The target is an intein C-terminal splicing domain-containing protein from Actinomycetes: MTVDAVHTYYVLAGDTPILVHNCGVAPNVTESGLDHSFDRHAQQWFGGQPTRAANMAEWRSIIERAAGSSKVIPWSSGSAKTWAYVSRIDGKWFVAQFDRATGDLVTAFVPNNGQISAMLRLMGQ
The starting binder is an antibody Fv, with its heavy chain (H:) and light chain (L:) each numbered sequentially from 1: VH: EVQLVESGGGLVQPGGSLRLSCAASGFTVSDYDMHWVRQAPGKGLEWVGALFSSGGTYYNSNLKSRFTISRDTSKNTVYLQMNSLRAEDTAVYYCARDSDRFDSLDLLYWGQGTLVTVSS VL: DIQMTQSPSSLSASVGDRVTITCRASESIDNYLSWYQQKPGKAPKLLIYNADSLESGVPSRFSGSGSGTDFTLTISSLQPEDFATYYCKQDYKSPFTFGQGTKVEIK

Here is the predicted structure of the unmutated complex.
Amino acid sequence: MTVDAVHTYYVLAGDTPILVHNCGVAPNVTESGLDHSFDRHAQQWFGGQPTRAANMAEWRSIIERAAGSSKVIPWSSGSAKTWAYVSRIDGKWFVAQFDRATGDLVTAFVPNNGQISAMLRLMGQ
Amino acid sequence: EVQLVESGGGLVQPGGSLRLSCAASGFTVSDYDMHWVRQAPGKGLEWVGALFSSGGTYYNSNLKSRFTISRDTSKNTVYLQMNSLRAEDTAVYYCARDSDRFDSLDLLYWGQGTLVTVSS
Amino acid sequence: DIQMTQSPSSLSASVGDRVTITCRASESIDNYLSWYQQKPGKAPKLLIYNADSLESGVPSRFSGSGSGTDFTLTISSLQPEDFATYYCKQDYKSPFTFGQGTKVEIK
């Protein structure tokens, strides 16, 4: 009855990633998290001057797709402790970060190649 | 060791154009987000714009479209093309690179800057 | 755009003094705040990121605090090499903006 509710994620034990059960809270793509991540990072994906009217639907869709990733590492963003969901979307790396306690979206971004190298090391690749 | 060296500054008349260069070593310019920041004499810092690792650009809207950021990966160099220059564009122009910390937009490495003087 | 207001604009202090500089954001920026030091004729140098995290190689006499709209940079015991102008920067949302700067002069 409960088997379908369990998901598996990587966490760090110190510096070592380990595979664990989902610790309870599913990712939740909140409006406040979408607004924040759009304001801070949407230009990394779209370039130029992205607008909510033209671009928010795609931004939400990309984040929802990232939230389905099995590649999850712990990371901080601002003051929040997060799970970072790491994906390739349309040929680009993409990261969506969710608060570990609430599951709420904190931010999302297109990593630079230094950040990609760091996250691949944490995932054992 | 990461180094950034700006060049191409100098004296230019109002209405003129100038291209600044930021030569990078110790990393590949297309692997990071590269920024331009300027500082008028005796004034504070003003963000000019960025060229993201992804290839997209974003500019301070107060500078309108007079400035363009580009790169040449074969020369490991980032450029700032400045057109229709005005006296208020007189400043030291710095290039800067972000960090590899997740979700970071900190300007970790800076060049020493190049002076642009717009004067008759 | 988010406006960053620093206070004071300048101060004079003696070697050994505790110095505090404040930065206020026009809207909440969580802890997306960094502090930079600029010595005369030099490029800025990152001191503090995420409001309170010390960048590698920065002396431990520097510390940052705050979240939301009100932030503080503290130098616990001012040294001669700390004579500089200090800037805060927000990167909570684009465009990124700096405070106007605080010039620290040695008496």
């Amino acid at each position: 009855m409960t088997v379908d509710a369990v998901h598996t994620y990587y966490v760090l034990a110190g510096d070592t990633p380990i595979l664990v059960h989902n610790c309870g809270v599913a990712p939740n793509v909140t409006e406040s998290g979408l607004d924040h991540s759009f304001d801070r990072h949407a230009q990394q994906w779209f370039g130029g001057q992205p607008t909510r009217a033209a671009n928010m639907a795609e931004w939400r869709s990309i984040i929802e797709r990232a939230a389905g990733s099995s590649k999850v590492i712990p990371w901080s963003s601002g003051s929040a402790k997060t799970w970072a969901y790491v994906s390739r979307i349309d040929g680009k790396w993409f990261v969506a970060q969710f608060d570990r306690a609430t599951g709420d979206l904190v931010t999302a971004f297109v990593p630079n190649n230094g950040q990609i190298s760091a996250m691949l090391r944490l995932m054992g690749q | 060791e990461v180094q950034l060296v700006e060049s191409g500054g100098g004296l230019v008349q109002p209405g003129g154009s100038l291209r600044l260069s930021c030569a990078a070593s110790g990393f590949t310019v297309s692997d990071y987000d590269m920024h331009w920041v300027r500082q008028a004499p005796g004034k504070g810092l003003e963000w000019v714009g960025a060229l993201f690792s992804s290839g997209g650009t974003y500019y301070n809207s107060n500078l309108k479209s007079r400035f363009t950021i580009s790169r040449d990966t074969s020369k490991n160099t980032v450029y700032l093309q400045m057109n229709s220059l005005r006296a208020e564009d007189t400043a030291v122009y710095y290039c800067a690179r972000d960090s590899d910390r997740f979700d970071s937009l900190d300007l970790l490495y800076w060049g020493q800057g190049t002076l642009v003087t717009v004067s008759s | 755009d988010i406006q960053m207001t620093q206070s004071p604009s300048s101060l004079s202090a003696s070697v050994g003094d505790r110095v505090t500089i404040t930065c206020r954001a026009s809207e909440s920026i969580d802890n997306y705040l960094s502090w930079y030091q600029q010595k005369p004729g030099k490029a800025p140098k990152l001191l503090i990121y995420n409001a309170d995290s010390l960048e590698s190689g920065v002396p431990s006499r520097f510390s940052g605090s705050g979240s939301g709209t009100d932030f503080t940079l503290t130098i616990s015991s001012l040294q001669p090499e700390d004579f500089a102008t200090y800037y805060c920067k927000q990167d909570y949302k684009s465009p990124f903006t700096f405070g106007q700067g605080t010039k620290v002069e040695i008496k």

Every structure here is computed, and whether a change helps or hurts was inferred from how a structure prediction model judged the interface, not from any measurement, so real binding remains unknown.

Trial 1 takes the starting design as its template, the best design so far, and makes the changes H:L105E + L:D91W. Following H:L105E + L:D91W, this binder is predicted to bind the target less tightly. In the template, H:Leu105 in CDR-H3 rests against target Arg40 and His41, while L:Asp91 in CDR-L3 forms a salt bridge and a backbone hydrogen bond with Arg40. Neither new side chain is placed reliably. Losing the acidic partner of Arg40 may matter, since tryptophan carries no charge, but the pair can't be separated. The template is unchanged.

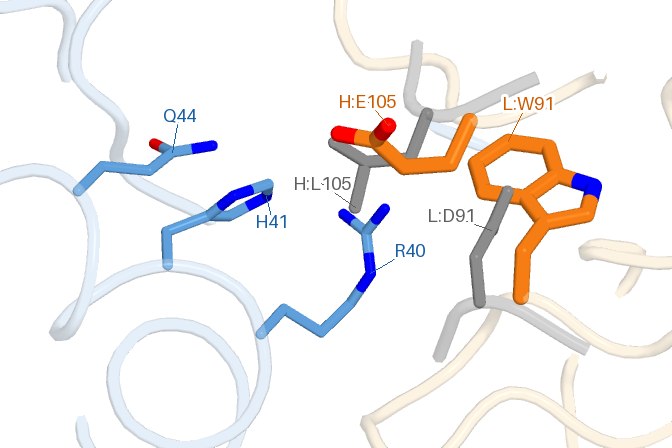
Close-up of H:L105E and L:D91W, with old side chains in gray, new ones in orange, and target Arg40, His41 and Gln44 in blue. In every panel, a dashed line is a polar contact in that particular model; a bond that most other predictions lack is treated as absent in the text.

Trial 2 makes the changes H:D100Y + H:L105Q. With H:D100Y + H:L105Q, the binder may well bind the target much less avidly, by the model's reckoning. Both residues sit in CDR-H3: H:Asp100 lies against target Gly114 and Gln115, and H:Leu105 against Arg40 and His41. After the changes, the model can't settle either side chain. Swapping an apolar leucine for polar glutamine could weaken that packing, though the large drop can't be assigned to either change. The template stays.

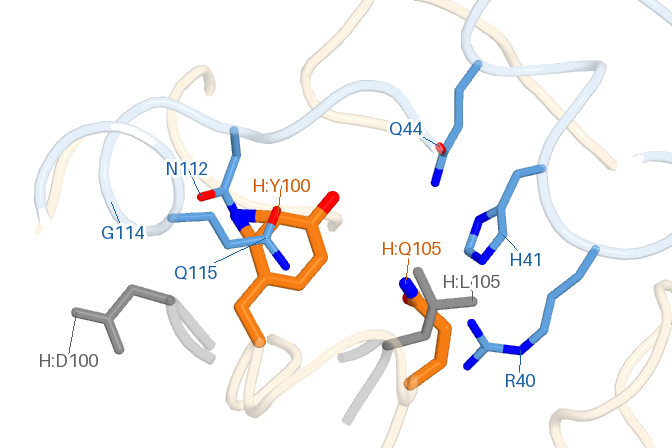
Close-up of H:D100Y and H:L105Q, with target Arg40, His41, Gln44, Asn112, Gly114 and Gln115.

Trial 3 makes the changes H:Y32F + L:D91G. The binder with H:Y32F + L:D91G should, on prediction, bind the target less avidly than the template. H:Tyr32 in CDR-H1 packs against target Gly114, and phenylalanine differs from it only by lacking the hydroxyl. L:Asp91 again loses its salt bridge with Arg40, because glycine has no side chain to offer. Neither new residue has a dependable position. The missing negative charge is a plausible cause, but H:Y32F may contribute. The template is kept.

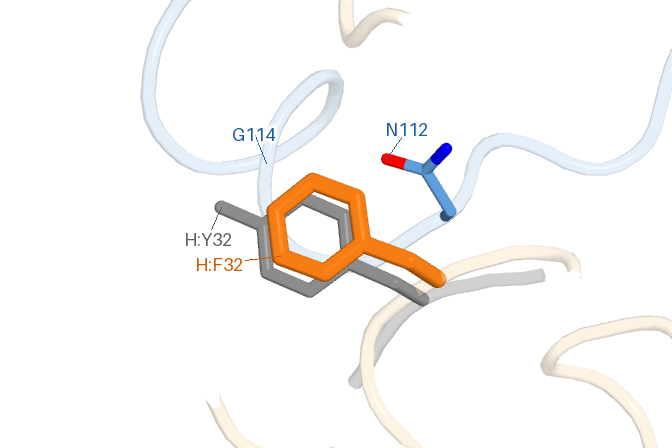
Close-up of H:Y32F, with target Asn112 and Gly114.

Trial 4 makes a single change, H:F102L. Here's the takeaway for H:F102L: predicted binding improves. H:Phe102 in CDR-H3 packs into an apolar patch of the target made by Ile73, Trp75, Val95, Phe109 and Met119, with Gln115 beside it. H:Leu102 keeps Trp75, Phe109, Gln115 and Met119 but gives up Ile73 and Val95. Fewer contacts don't explain a gain; perhaps the smaller apolar side chain is simply easier to accommodate. H:Leu102 is carried forward in the new template.

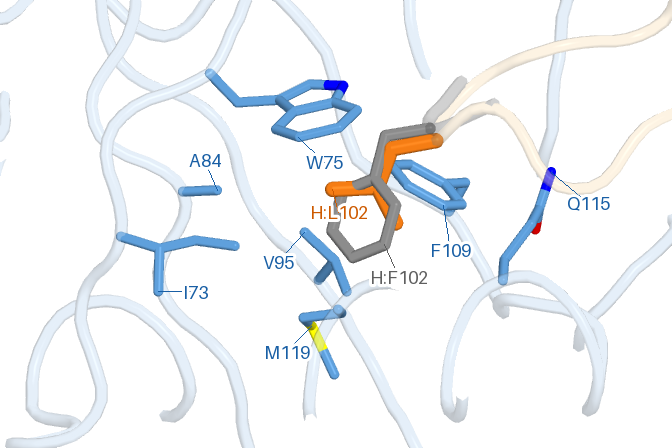
Close-up of H:F102L, with target Ile73, Trp75, Ala84, Val95, Phe109, Gln115 and Met119.

Trial 5 makes the changes H:L102P + H:L105N. The H:L102P + H:L105N variant's modelled grip on the target is looser than before. H:Pro102 keeps only target Trp75 from the patch that H:Leu102 covered, and H:Asn105 has just a faint contact with Arg40 where H:Leu105 packed on both Arg40 and His41. A backbone hydrogen bond from H:Tyr59 to Gln49 also disappears. The likely reason is lost apolar contact, with the two changes sharing the blame. The template stands.

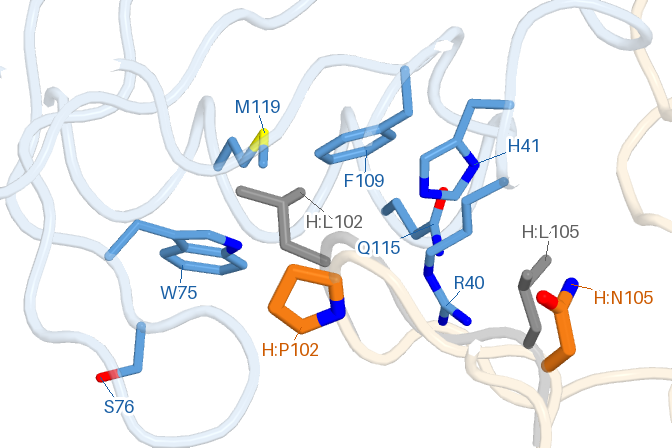
Close-up of H:L102P and H:L105N, with target Arg40, His41, Trp75, Ser76, Phe109, Gln115 and Met119.

Trial 6 makes the changes H:D31Y + L:Y32I. As a mutant, H:D31Y + L:Y32I is classified as strongly affinity-reducing by the prediction. H:Asp31 in CDR-H1 packs on target Asn113 and hydrogen-bonds to it, partly backbone to backbone. L:Tyr32 in CDR-L1 hydrogen-bonds to His36 and Ser77 and packs on His36, Arg40 and Gly78. Neither replacement is confidently positioned. Isoleucine has no aromatic ring and no side-chain hydrogen bond to give, which may account for part of the loss. The template doesn't change.

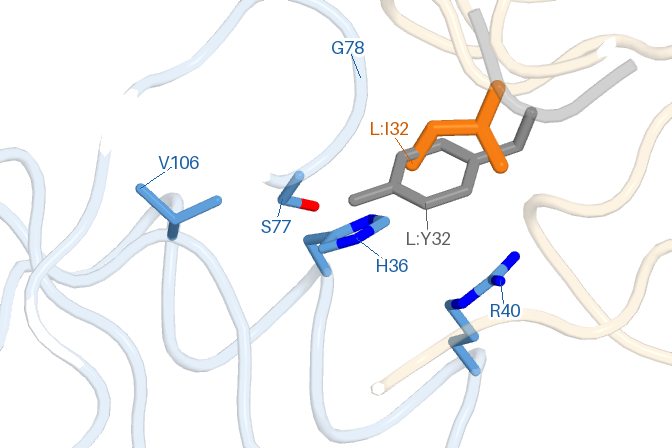
Close-up of L:Y32I, with target His36, Arg40, Ser77, Gly78 and Val106.

Trial 7 makes the changes H:D98E + H:S104T. Following H:D98E + H:S104T, this binder is expected to bind the target less tightly. H:Asp98 in CDR-H3 hydrogen-bonds to target Asn112; H:Glu98, equally charged but longer, holds no lasting contact. H:Ser104, only loosely near Arg40 and Gln115, becomes a threonine that touches nothing steadily. H:Lys64 gains a hydrogen bond to Gln49, but H:Ser99 loses its backbone hydrogen bond to Asn112, H:Asp103 its packing on Phe109, and L:Tyr32 its hydrogen bond to Ser77. Glutamate's extra length may be what disturbs the Asn112 contact. The template remains.

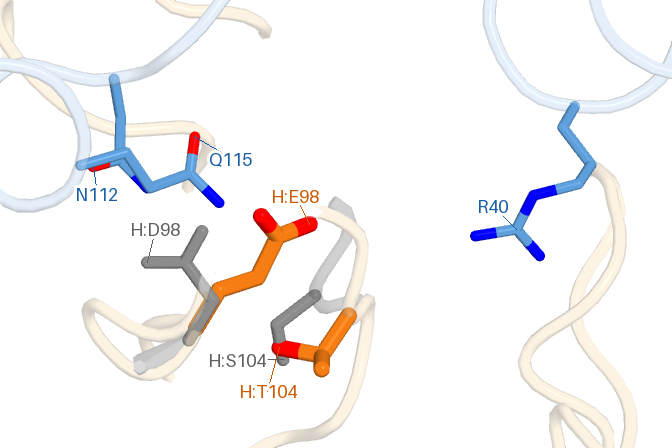
Close-up of H:S104T and H:D98E, with target Arg40, Asn112 and Gln115.

Trial 8 makes the changes H:D100I + L:Y32Q. With H:D100I + L:Y32Q, the binder may well bind the target far less avidly, according to the model. H:Asp100 packs on target Gly114 in this template, and L:Tyr32 makes the His36, Ser77, Arg40 and Gly78 contacts already described. Both new side chains are left without a trustworthy placement. Glutamine is polar and can hydrogen-bond, yet it lacks tyrosine's ring, so aromatic packing may be what this spot misses. H:D100I could also be responsible. The template is retained.

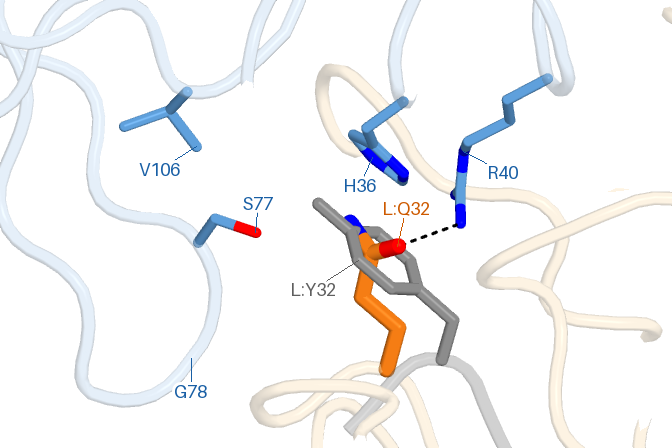
Close-up of L:Y32Q, with target His36, Arg40, Ser77, Gly78 and Val106.

Trial 9 makes one change, H:T57A. The binder with H:T57A should bind the target about as avidly as the template, in the prediction. H:Thr57 in CDR-H2 meets target Gly48 through a backbone-to-backbone hydrogen bond, and H:Ala57 makes the same one. The side chain therefore seems to contribute little. The change isn't carried forward.

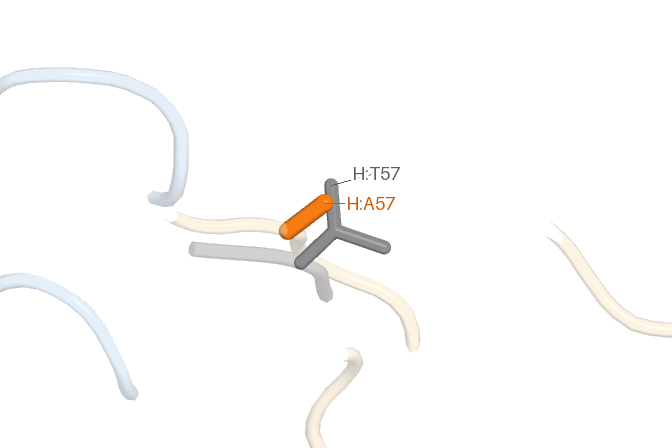
Close-up of H:T57A, where no target residue is close enough to be drawn.

Trial 10 makes the changes H:G56N + L:S94Q. Here's the takeaway for H:G56N + L:S94Q: predicted binding improves. H:Gly56 in CDR-H2 has no steady contact, whereas the side chain of H:Asn56 hydrogen-bonds to the backbone of target Gln44 and Trp45 and packs on Gln44 and Gly47. In CDR-L3, L:Ser94 pairs backbone to backbone with Asp39 and hydrogen-bonds to Gln43. L:Gln94 keeps the backbone pairing, hydrogen-bonds to the backbone of Arg40 and packs on Gln43. H:Tyr59 loses its backbone hydrogen bond to Gln49. The added polar contacts may help, but the two changes aren't separated. Both enter the template.

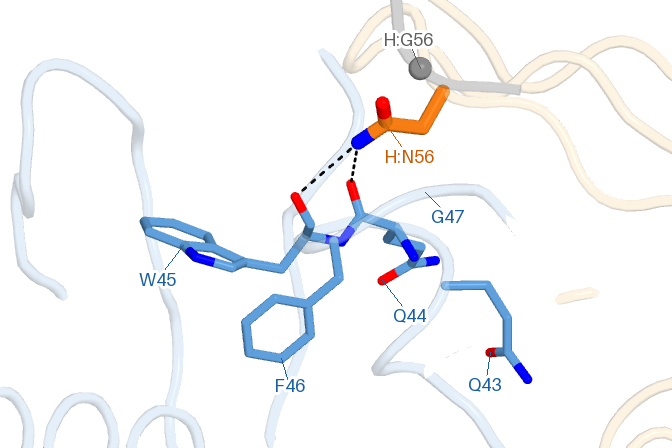
Close-up of H:G56N, with target Gln43, Gln44, Trp45, Phe46 and Gly47.

Trial 11 makes the changes H:L105W + L:Q94E. The H:L105W + L:Q94E variant's grip on the target is predicted to be much looser than before. H:Trp105 still packs on target Arg40 and His41 and adds Gln44, so lost contact at that position isn't the explanation. L:Glu94 is left with only slight contact to Asp39 and Gln43, perhaps because its negative charge sits poorly near Asp39. L:Tyr92 gains a backbone hydrogen bond to Arg40, while H:Tyr32 and H:Ser99 lose contacts with Asn112, and H:Asn56 stops packing on Gln44. The template holds.

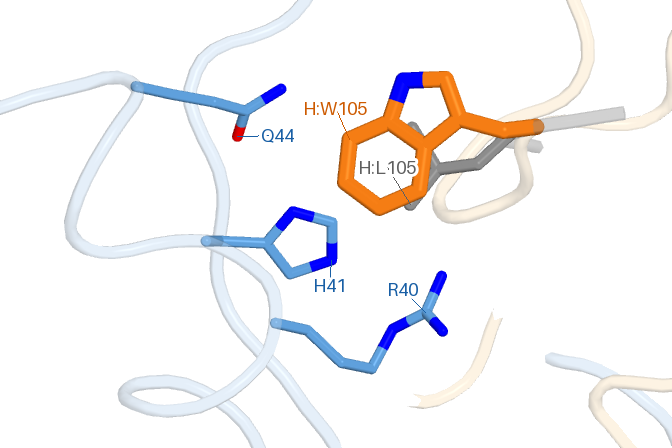
Close-up of H:L105W, with target Arg40, His41 and Gln44.

Trial 12 makes the changes H:N56G + L:Q94M, the first restoring the original glycine. As a mutant, H:N56G + L:Q94M is classified as affinity-enhancing by the prediction. H:Gly56 gives up the hydrogen bonds to Gln44 and Trp45, but H:Ser54 now packs on Gln44 and H:Tyr59 regains its backbone hydrogen bond to Gln49. L:Met94 keeps the backbone pairing with Asp39 and the packing on Gln43. Contacts from H:Tyr32 and H:Ser99 to Asn112, and from H:Leu102 to Met119, are lost. The contact changes are mixed and don't clearly explain the gain; uncharged, flexible methionine at least seems tolerated. Both changes are carried forward.

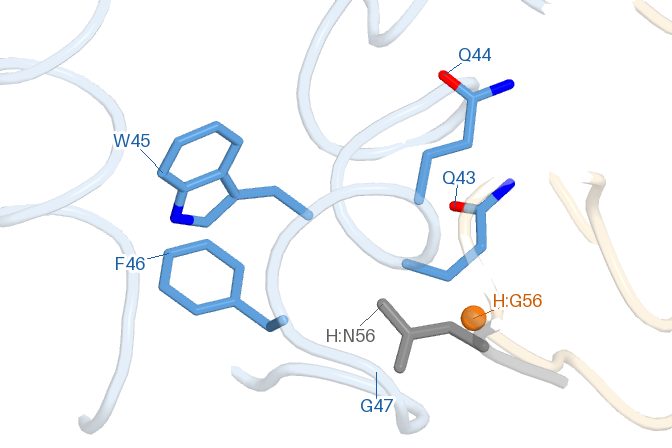
Close-up of H:N56G, with target Gln43, Gln44, Trp45, Phe46 and Gly47.

Trial 13 makes the changes H:D103G + H:S104E. Following H:D103G + H:S104E, this binder is predicted to bind the target more tightly. Both positions are in CDR-H3 and make only marginal contacts in the template, H:Asp103 with Arg40, Ser76 and Ser77, and H:Ser104 with Arg40. Now H:Gly103 makes a backbone hydrogen bond to Arg40, and H:Glu104 makes one to Gln115. Nearby, H:Asp100 packs on Ala118 and forms a salt bridge with Arg121, and H:Asp31 adds a backbone pairing with Gly114; H:Ser54 no longer packs on Gln44. The new pairing of opposite charges at Arg121 may help, though the two changes can't be credited separately. Both join the template.

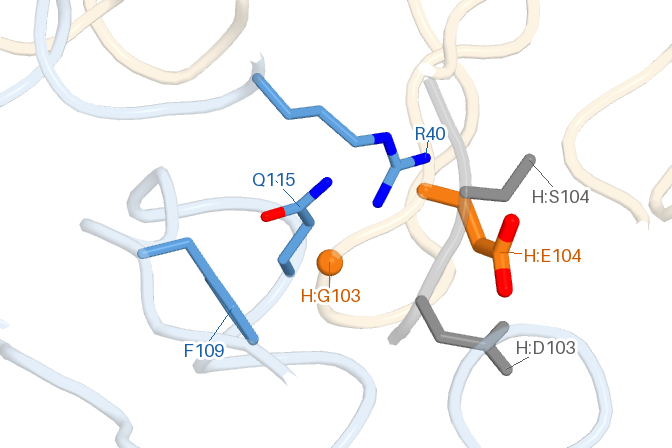
Close-up of H:D103G and H:S104E, with the old binder laid onto the new pose and target Arg40, Phe109 and Gln115 drawn.

Trial 14 makes the changes H:Y58L + L:Y92A. With H:Y58L + L:Y92A, the binder may well bind the target less avidly, the model suggests. H:Leu58 in CDR-H2 still packs on target Gln43 and Gln49, as H:Tyr58 did. L:Ala92 in CDR-L3 loses the packing on His36 and only grazes Asp39 and Arg40. H:Ser99 gains a backbone hydrogen bond to Gln115, but H:Asp31 loses one to Asn113, H:Ser54 loses one to the backbone of Gln44, and H:Asp100 leaves Ala118. Alanine's small size probably explains the lost His36 contact, though H:Y58L may also weaken binding. The template is unchanged.

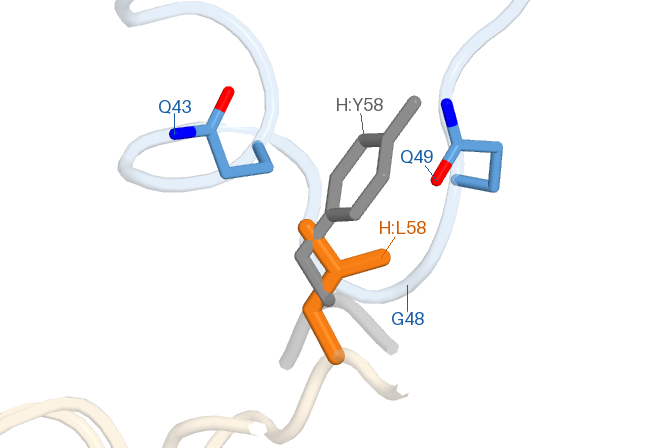
Close-up of H:Y58L, with target Gln43, Gly48 and Gln49.

The best design overall is therefore the one from trial 13, predicted to bind far better than the start. It differs from it by H:F102L, H:D103G, H:S104E and L:S94M: VH: EVQLVESGGGLVQPGGSLRLSCAASGFTVSDYDMHWVRQAPGKGLEWVGALFSSGGTYYNSNLKSRFTISRDTSKNTVYLQMNSLRAEDTAVYYCARDSDRLGELDLLYWGQGTLVTVSS VL: DIQMTQSPSSLSASVGDRVTITCRASESIDNYLSWYQQKPGKAPKLLIYNADSLESGVPSRFSGSGSGTDFTLTISSLQPEDFATYYCKQDYKMPFTFGQGTKVEIK

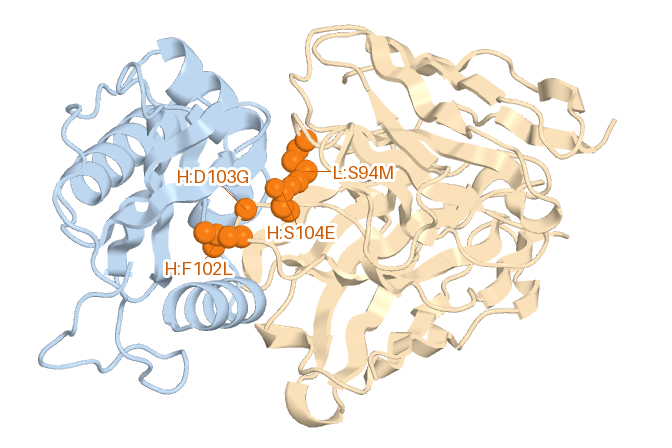
The whole final complex, with the target in pale blue, the binder in pale orange, and side chains that differ from the start as orange spheres.

What the predictions favor from a binder of this target is a CDR-H3 that places a mid-sized apolar side chain at H:102, against Trp75, Phe109 and Met119. Leucine does better there than phenylalanine, the one comparison made alone, while proline came with a loss. Leucine at H:105, beside Arg40 and His41, was never improved on: glutamate, glutamine, asparagine and tryptophan all accompanied losses, always with a second change. The light chain seems to want an acid at L:91 for Arg40 and a tyrosine at L:32 for His36, Ser77 and Gly78, with the same caution about paired changes. At L:94, glutamine and methionine came with gains and glutamate with a large loss, so a negative charge near Asp39 is best avoided. H:Asp98 and H:Asp100 look worth keeping for Asn112 and Arg121, and glycine at H:103 with glutamate at H:104 is favored as a pair. H:57 is forgiving, since its contact runs through the backbone.